A nanobody against an inosine monophosphate dehydrogenase-related protein

The target is an inosine monophosphate dehydrogenase-related protein from Oceanospirillaceae: MLKVKDIIRRRITALTPEMGLKEAVDKITEAGVLGLPVVDEHGELQGFVSEQDCLTRLLTESYHCDSHITVADIMRKNPLHLSEDLTVFSAAQLMGSGKPKVFPITREGKFVGILTRGHVVQALAESLEACKAF

The starting nanobody, numbered sequentially along its chain, is: EVQLLESGGGLVQPGGSLRLSCAASGRISDLDLMAWFRQAPGKERELVSEILRSGFTLYADSVKGRFTISRDNSKNTLYLQMNSLKPEDTAVYYCNALRFAGGSTSYYWGQGTLVTVSS

Predicted structure:
């Protein structure tokens, strides 16, 4: 039975609360995802920053040339997240309409990777291909 | 905050049955997922069964056909009916729940109940 921990993207650089907005934008863009988790020096999940959050703040602050905006200033605290111990099938149902497209994944509060809808779709499609009776 | 308390564990012979209960301090109809996990001595904790708010259920391959997860929303209790027990089912069984509320995820764990399958 596939678990979330079997399909997550682990090689991803999370944001830190002290990181500046420009650097955060660069990291999100470079990672090719719609947002990234914010993680403290102990590896614990603190927040989440989406491209939308960045865009909203950039539109507001571009006129003032404010270079002191940090991730901590814009992040969503206490974000939705999932445990790596969930089955992929349960995660798919929990990620339904109105939920984020990128979920931070944790093990006992520690950030261990991200799960996207794409990861879930691909994993389920591969399971279907392996099923002879389907 | 939801508190979970397991009961129903004990010593049973191979081929026997037990029913585990998990009493919740709050409404289980508000939980997005409930589950049973188990941990045998010297092993990692493993998923046994899940039930989602919708009623959809999942079972580990090792327990399919032998175990049945269910819940009673009026009693705020999750159950695990365990039939045809084997020595390899010996473990501490934990109740677990997940809730999405206020843009946040909360996980709840019980203290566990010991099941020993031995002659």
């Amino acid at each position: 039975m596939l678990k979330v921990k079997d399909i997550i993207r682990r090689r991803i650089t999370a944001l830190t609360p002290e990181m500046g907005l420009k650097e955060a934008v660069d990291k999100i863009t470079e990672a090719g995802v719609l947002g990234l988790p914010v993680v403290d020096e102990h590896g614990e999940l603190q927040g989440f920053v989406s491209e939308q959050d960045c865009l909203t703040r950039l539109l507001t602050e571009s006129y003032h040339c404010d270079s002191h905006i940090t991730v901590a200033d814009i992040m969503r605290k206490n974000p939705l997240h999932l445990s790596e111990d969930l089955t992929v099938f349960s995660a798919a149902q929990l990620m339904g309409s109105g939920k984020p497209k990128v979920f931070p994944i944790t093990r006992e509060g520690k950030f261990v990777g991200i799960l996207t809808r794409g990861h879930v779709v691909q994993a389920l499609a591969e399971s279907l291909e392996a099923c002879k009776a389907f | 905050e939801v508190q979970l308390l397991e009961s129903g564990g004990g010593l049973v012979q191979p081929g026997g049955s037990l029913r585990l209960s998990c009493a919740a301090s709050g409404r289980i109809s508000d939980l997005d997922l409930m589950a049973w996990f188990r941990q045998a001595p010297g092993k990692e904790r493993e998923l046994v069964s899940e039930i989602l708010r919708s009623g959809f259920t999942l079972y580990a391959d090792s327990v399919k056909g032998r175990f049945t997860i269910s819940r009673d929303n009026s009693k705020n209790t999750l159950y695990l009916q365990m039939n045809s027990l084997k020595p390899e089912d010996t473990a501490v069984y934990y109740c677990n729940a997940l809730r999405f509320a206020g843009g946040s995820t909360s996980y709840y764990w019980g203290q566990g109940t010991l099941v020993t399958v031995s002659s």

Every structure and outcome described here is a computed prediction, not an experimental measurement.

The first mutant, S104T+Y107F, changes two CDR3 residues whose contacts are unknown, because the starting nanobody has no reliably modelled position on the target. The pair seems to help predicted binding, and the mutant becomes the parent for further changes. T104 rests against target N78 and hydrogen-bonds to its backbone, while F107 lies on target H81, L82 and S83. Threonine's branch may steady the loop, and phenylalanine is easier to bury than tyrosine, but their contributions cannot be separated.

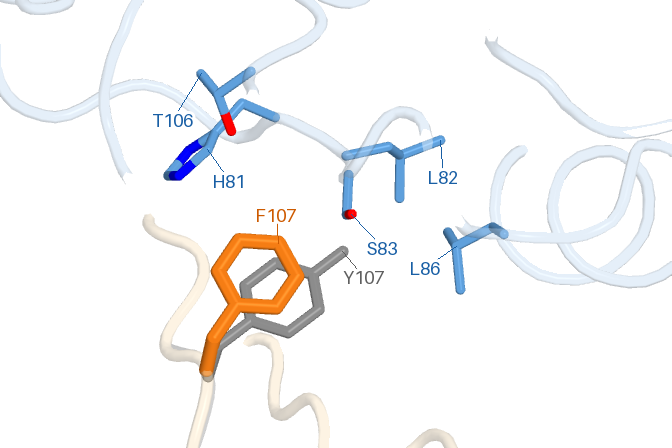
Y107F beside target H81, L82 and S83, with the old side chain gray, the new one orange and target residues blue. Dashes in these pictures mark polar contacts in a single prediction; a bond that most other predictions lack is treated as absent in the text.

T105L replaces the neighboring CDR3 threonine, which touches target H81 and hydrogen-bonds to its backbone. With leucine in place, the binder is predicted to fall far behind the parent, and no convincing complex forms. Leucine is larger and lacks a hydroxyl, so it probably suits this polar contact poorly.

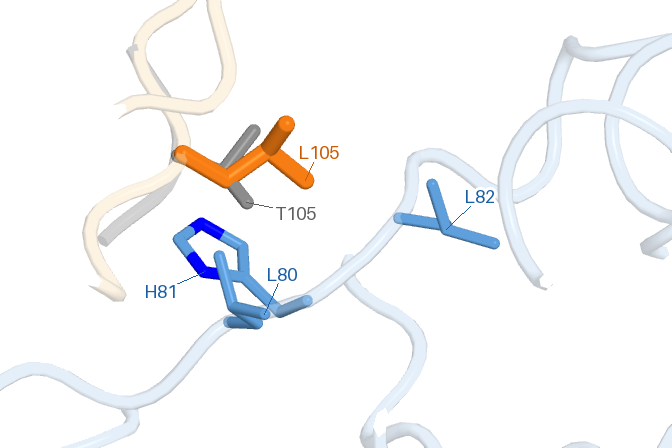
T105L laid onto the parent's pose, near target L80, H81 and L82.

Y59R alters a CDR2 tyrosine that only grazes target M1. The mutant is expected to bind much less avidly, and it has no dependable placement. So faint a contact does not explain the loss, though the new charge may be unwelcome.

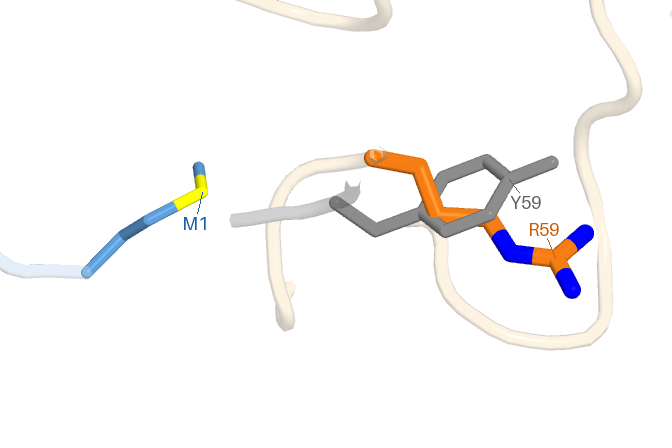
Y59R near target M1.

L98Y enlarges a CDR3 leucine that lightly brushes target L82, L86 and L94. It seems to hurt predicted binding badly, leaving the complex unresolved. A rigid ring with a polar tip may be hard to accommodate beside these three leucines.

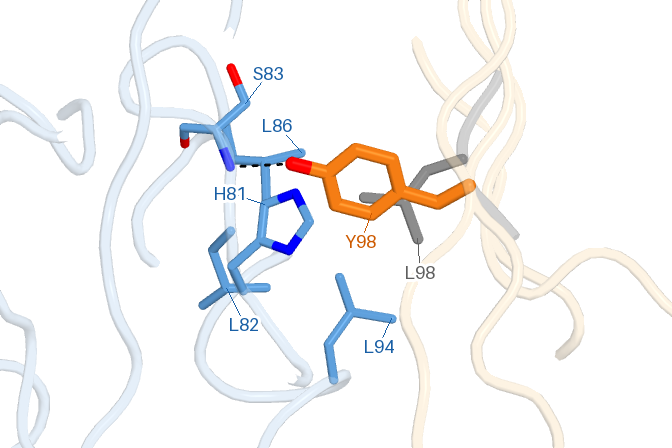
L98Y with target L82, L86 and L94.

L52H+F56Y+T105S changes the CDR2 leucine lying against target S90, Q93 and L94, the CDR2 phenylalanine on target F89, and the threonine at target H81. In the model this binder greatly underperforms the parent and finds no settled position. Both CDR2 mutations add polarity, while serine keeps the hydroxyl of threonine but drops its methyl. Any of these could be responsible.

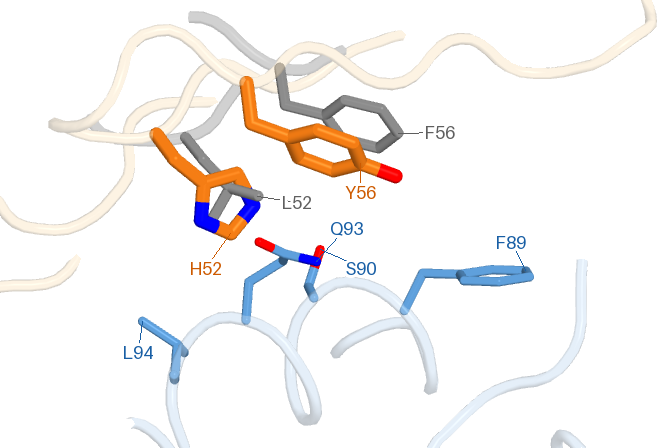
L52H and F56Y facing target F89, S90, Q93 and L94.

L52I+T105V makes subtler changes at the contacts with target S90, Q93 and L94 and with target H81. Binding is expected to be much weaker, and no trustworthy pose emerges. Valine mimics the shape of threonine without its hydroxyl, which hints that the hydrogen bond matters. However, isoleucine's shifted branch could also spoil the fit.

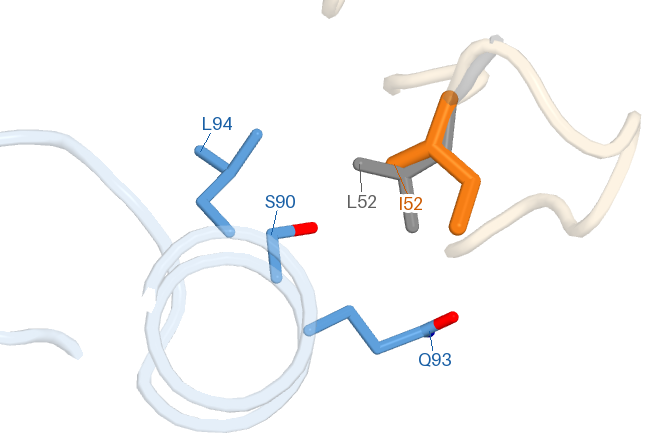
L52I laid onto the parent's pose, against target S90, Q93 and L94.

L52S+L98F shrinks the leucine on target S90, Q93 and L94 and enlarges the one skimming target L82, L86 and L94. The pair sharply reduces predicted binding, and the placement becomes uncertain. Serine probably leaves a gap, while phenylalanine may crowd its surroundings as tyrosine seems to.

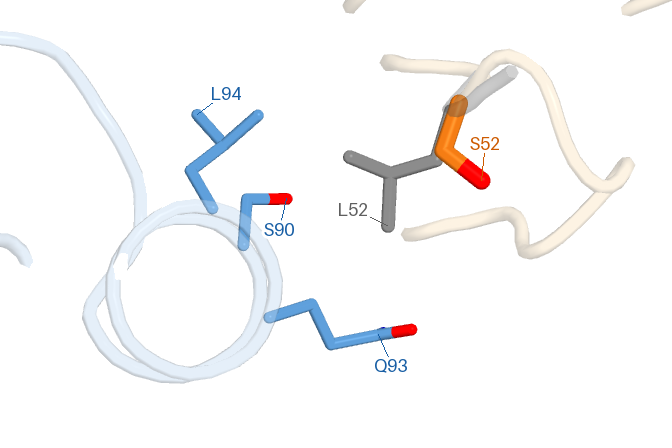
L52S laid onto the parent's pose, beside target S90, Q93 and L94.

F56M+Y59M replaces two CDR2 rings, one resting on target F89 and the other just reaching target M1. With both methionines in place, the binder is predicted to outbind the parent and takes over that role. M56 now leans on target Q93, and M59 still only grazes target M1. Flexible nonpolar chains may settle more easily here, though the contacts do not show which mutation helps.

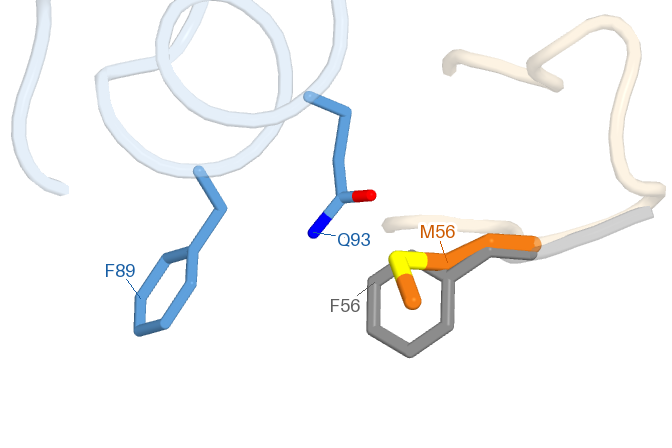
F56M with target F89 and Q93.

F100I+T105Q+F107Q changes three CDR3 contacts. F100 lies against target L80, L82, L94 and K99, T105 bonds to target H81, and F107 covers target H81, L82 and S83. The mutant is expected to bind far less avidly and cannot be placed with confidence. Removing two rings plausibly costs much nonpolar contact, although Q105 may share the blame.

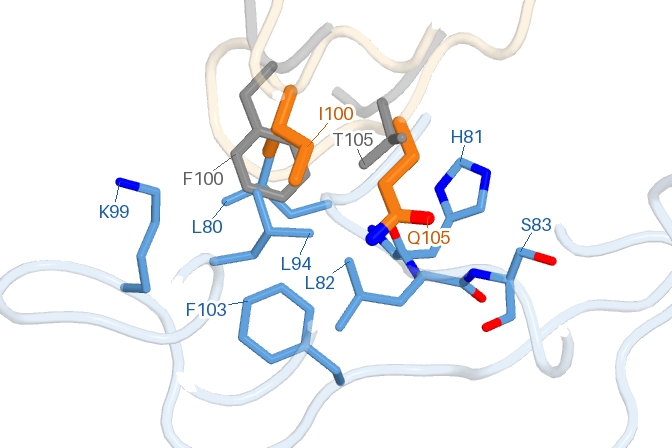
F100I and T105Q laid onto the parent's pose, near target L80, H81, L82, L94 and K99.

L52I+T104P alters the leucine at target S90, Q93 and L94 and the threonine bonded to target N78. Predicted binding suffers greatly, and no clear pose remains. Proline has no hydrogen-bond donor and constrains the backbone, so it may disrupt CDR3. The effect of isoleucine is again confounded by a second mutation.

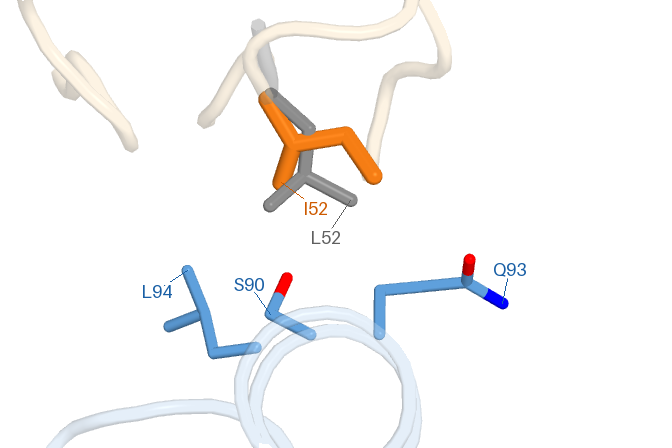
L52I laid onto the parent's pose, with target S90, Q93 and L94.

F107E puts an acid in place of the ring on target H81, L82 and S83. The modelled binder falls well short of the parent and loses its defined position. This single mutation suggests that the patch favors a broad nonpolar face over a charge that must shed water to approach it.

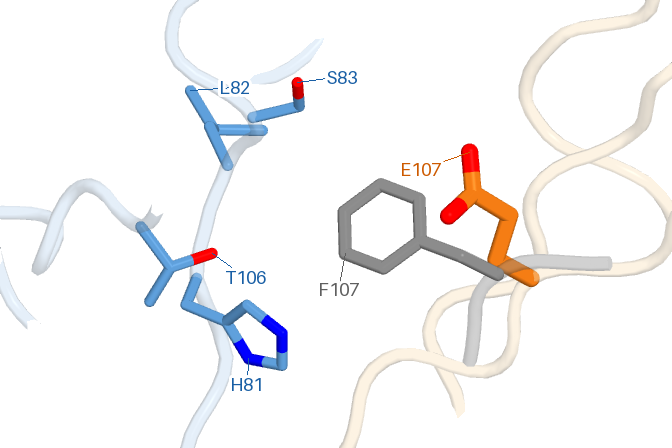
F107E near target H81, L82 and S83.

L33Y+L58W+M59V changes a CDR1 leucine touching target L86, a CDR2 leucine on target T87 and F89, and the methionine brushing target M1. The mutant is expected to bind more avidly and becomes the parent. Y33 spans target L86, S90 and L94, W58 meets target M1 and T87, and V59 makes no lasting contact. The wider reach of Y33 is a plausible source of the gain, but is not tested alone.

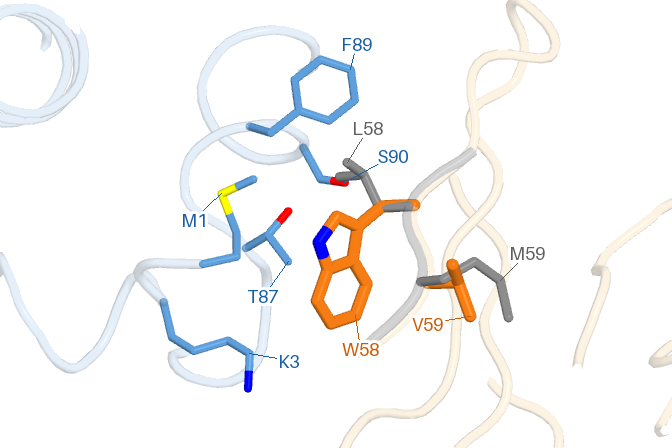
L58W and M59V near target M1, T87 and F89.

L98K+G103P replaces the leucine skimming target L82 and L94 and the CDR3 glycine whose backbone hydrogen-bonds to that of target L80. The pair seems very damaging to predicted binding and yields no reliable complex. Lysine brings charge toward nonpolar residues, and proline may distort the backbone pairing. Either could suffice.

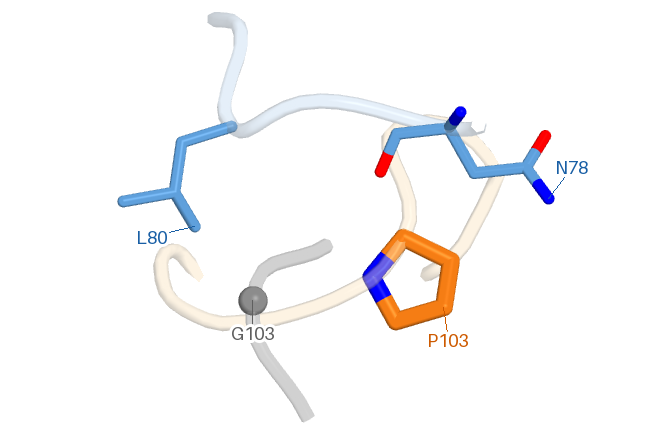
G103P laid onto the parent's pose, beside target N78 and L80.

W58V trims the tryptophan lying on target M1 and T87. With valine in place, the binder is predicted to outperform the parent, and the mutation is kept. V58 retains target M1 and touches target F89 instead of T87. A compact nonpolar group apparently fits this edge of the site better than a large ring.

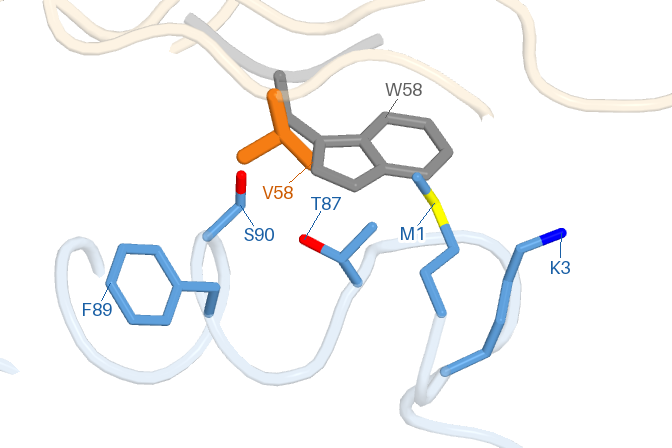
W58V among target M1, T87 and F89.

V59T+F107L changes the valine that, in this parent, just reaches target M1, and the ring resting on target L82 and S83. Binding is expected to be much less avid. T59 keeps the faint contact, whereas L107 has no persistent contact at all. That loss points to position 107, where nonpolar character without a ring may be insufficient, though T59 cannot be cleared.

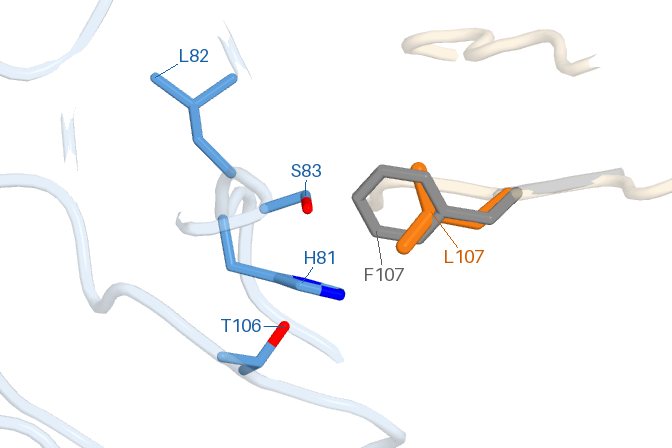
F107L with target H81, L82 and S83.

T104S+T105Q replaces the threonines bonded to the backbone at target N78 and H81. The pair lowers predicted binding steeply. Q105 keeps the backbone bond, adds another to target H81 and reaches target L80, and binder L98 closes on target L94. However, S104 loses its bond and only brushes target N78 and L80. Binder G103 no longer pairs with target L80, binder F100 leaves target L82, and framework L47 leaves target K3. The local gains probably come at the cost of the loop's overall seating.

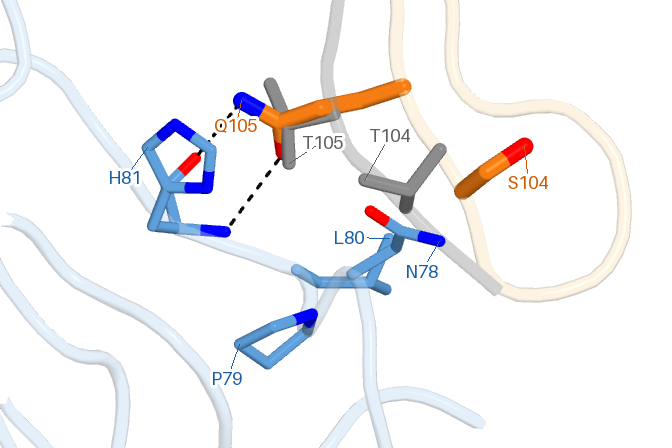
T104S and T105Q along target N78, P79, L80 and H81.

The best design overall is the W58V mutant, which differs from the start by L33Y+F56M+L58V+Y59V+S104T+Y107F. It has far better predicted binding and a confidently modelled interface.

Its sequence is: EVQLLESGGGLVQPGGSLRLSCAASGRISDLDYMAWFRQAPGKERELVSEILRSGMTVVADSVKGRFTISRDNSKNTLYLQMNSLKPEDTAVYYCNALRFAGGTTSFYWGQGTLVTVSS

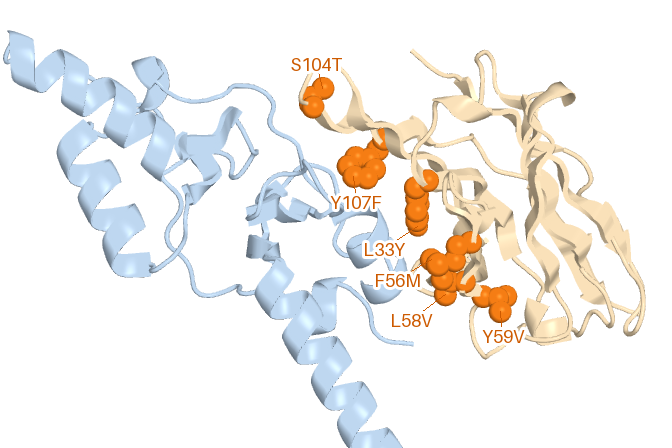
The whole final complex, with the target pale blue, the binder pale orange and side chains that differ from the start as orange spheres.

The predictions favor a CDR3 that follows the target from N78 to S83, with binder G103, T104 and T105 hydrogen-bonding to the backbone of target L80, N78 and H81, respectively. Glycine and the two threonines appear best left in place, with phenylalanines on either side: binder F100 against target L80, L82, L94 and K99, and binder F107 on target L82 and S83.

Around the target's helical residues, the favored binder has Y33 across target L86, S90 and L94, L52 against target S90, Q93 and L94, and the nonpolar M56 and V58 at target F89. Polar anchors, present throughout and never varied, complete the site. Binder E50 hydrogen-bonds to target T87 and S90, and framework R45 forms a salt bridge with target D85, which framework F37 also touches.

The predictions argue most directly against leucine at binder position 105, tyrosine at 98, arginine at 59 and glutamate at 107, and prefer valine to tryptophan at 58. Prolines at 103 or 104, replacements for L52 and the loss of either CDR3 phenylalanine ring also look unfavorable, though much of that evidence comes from combined mutations.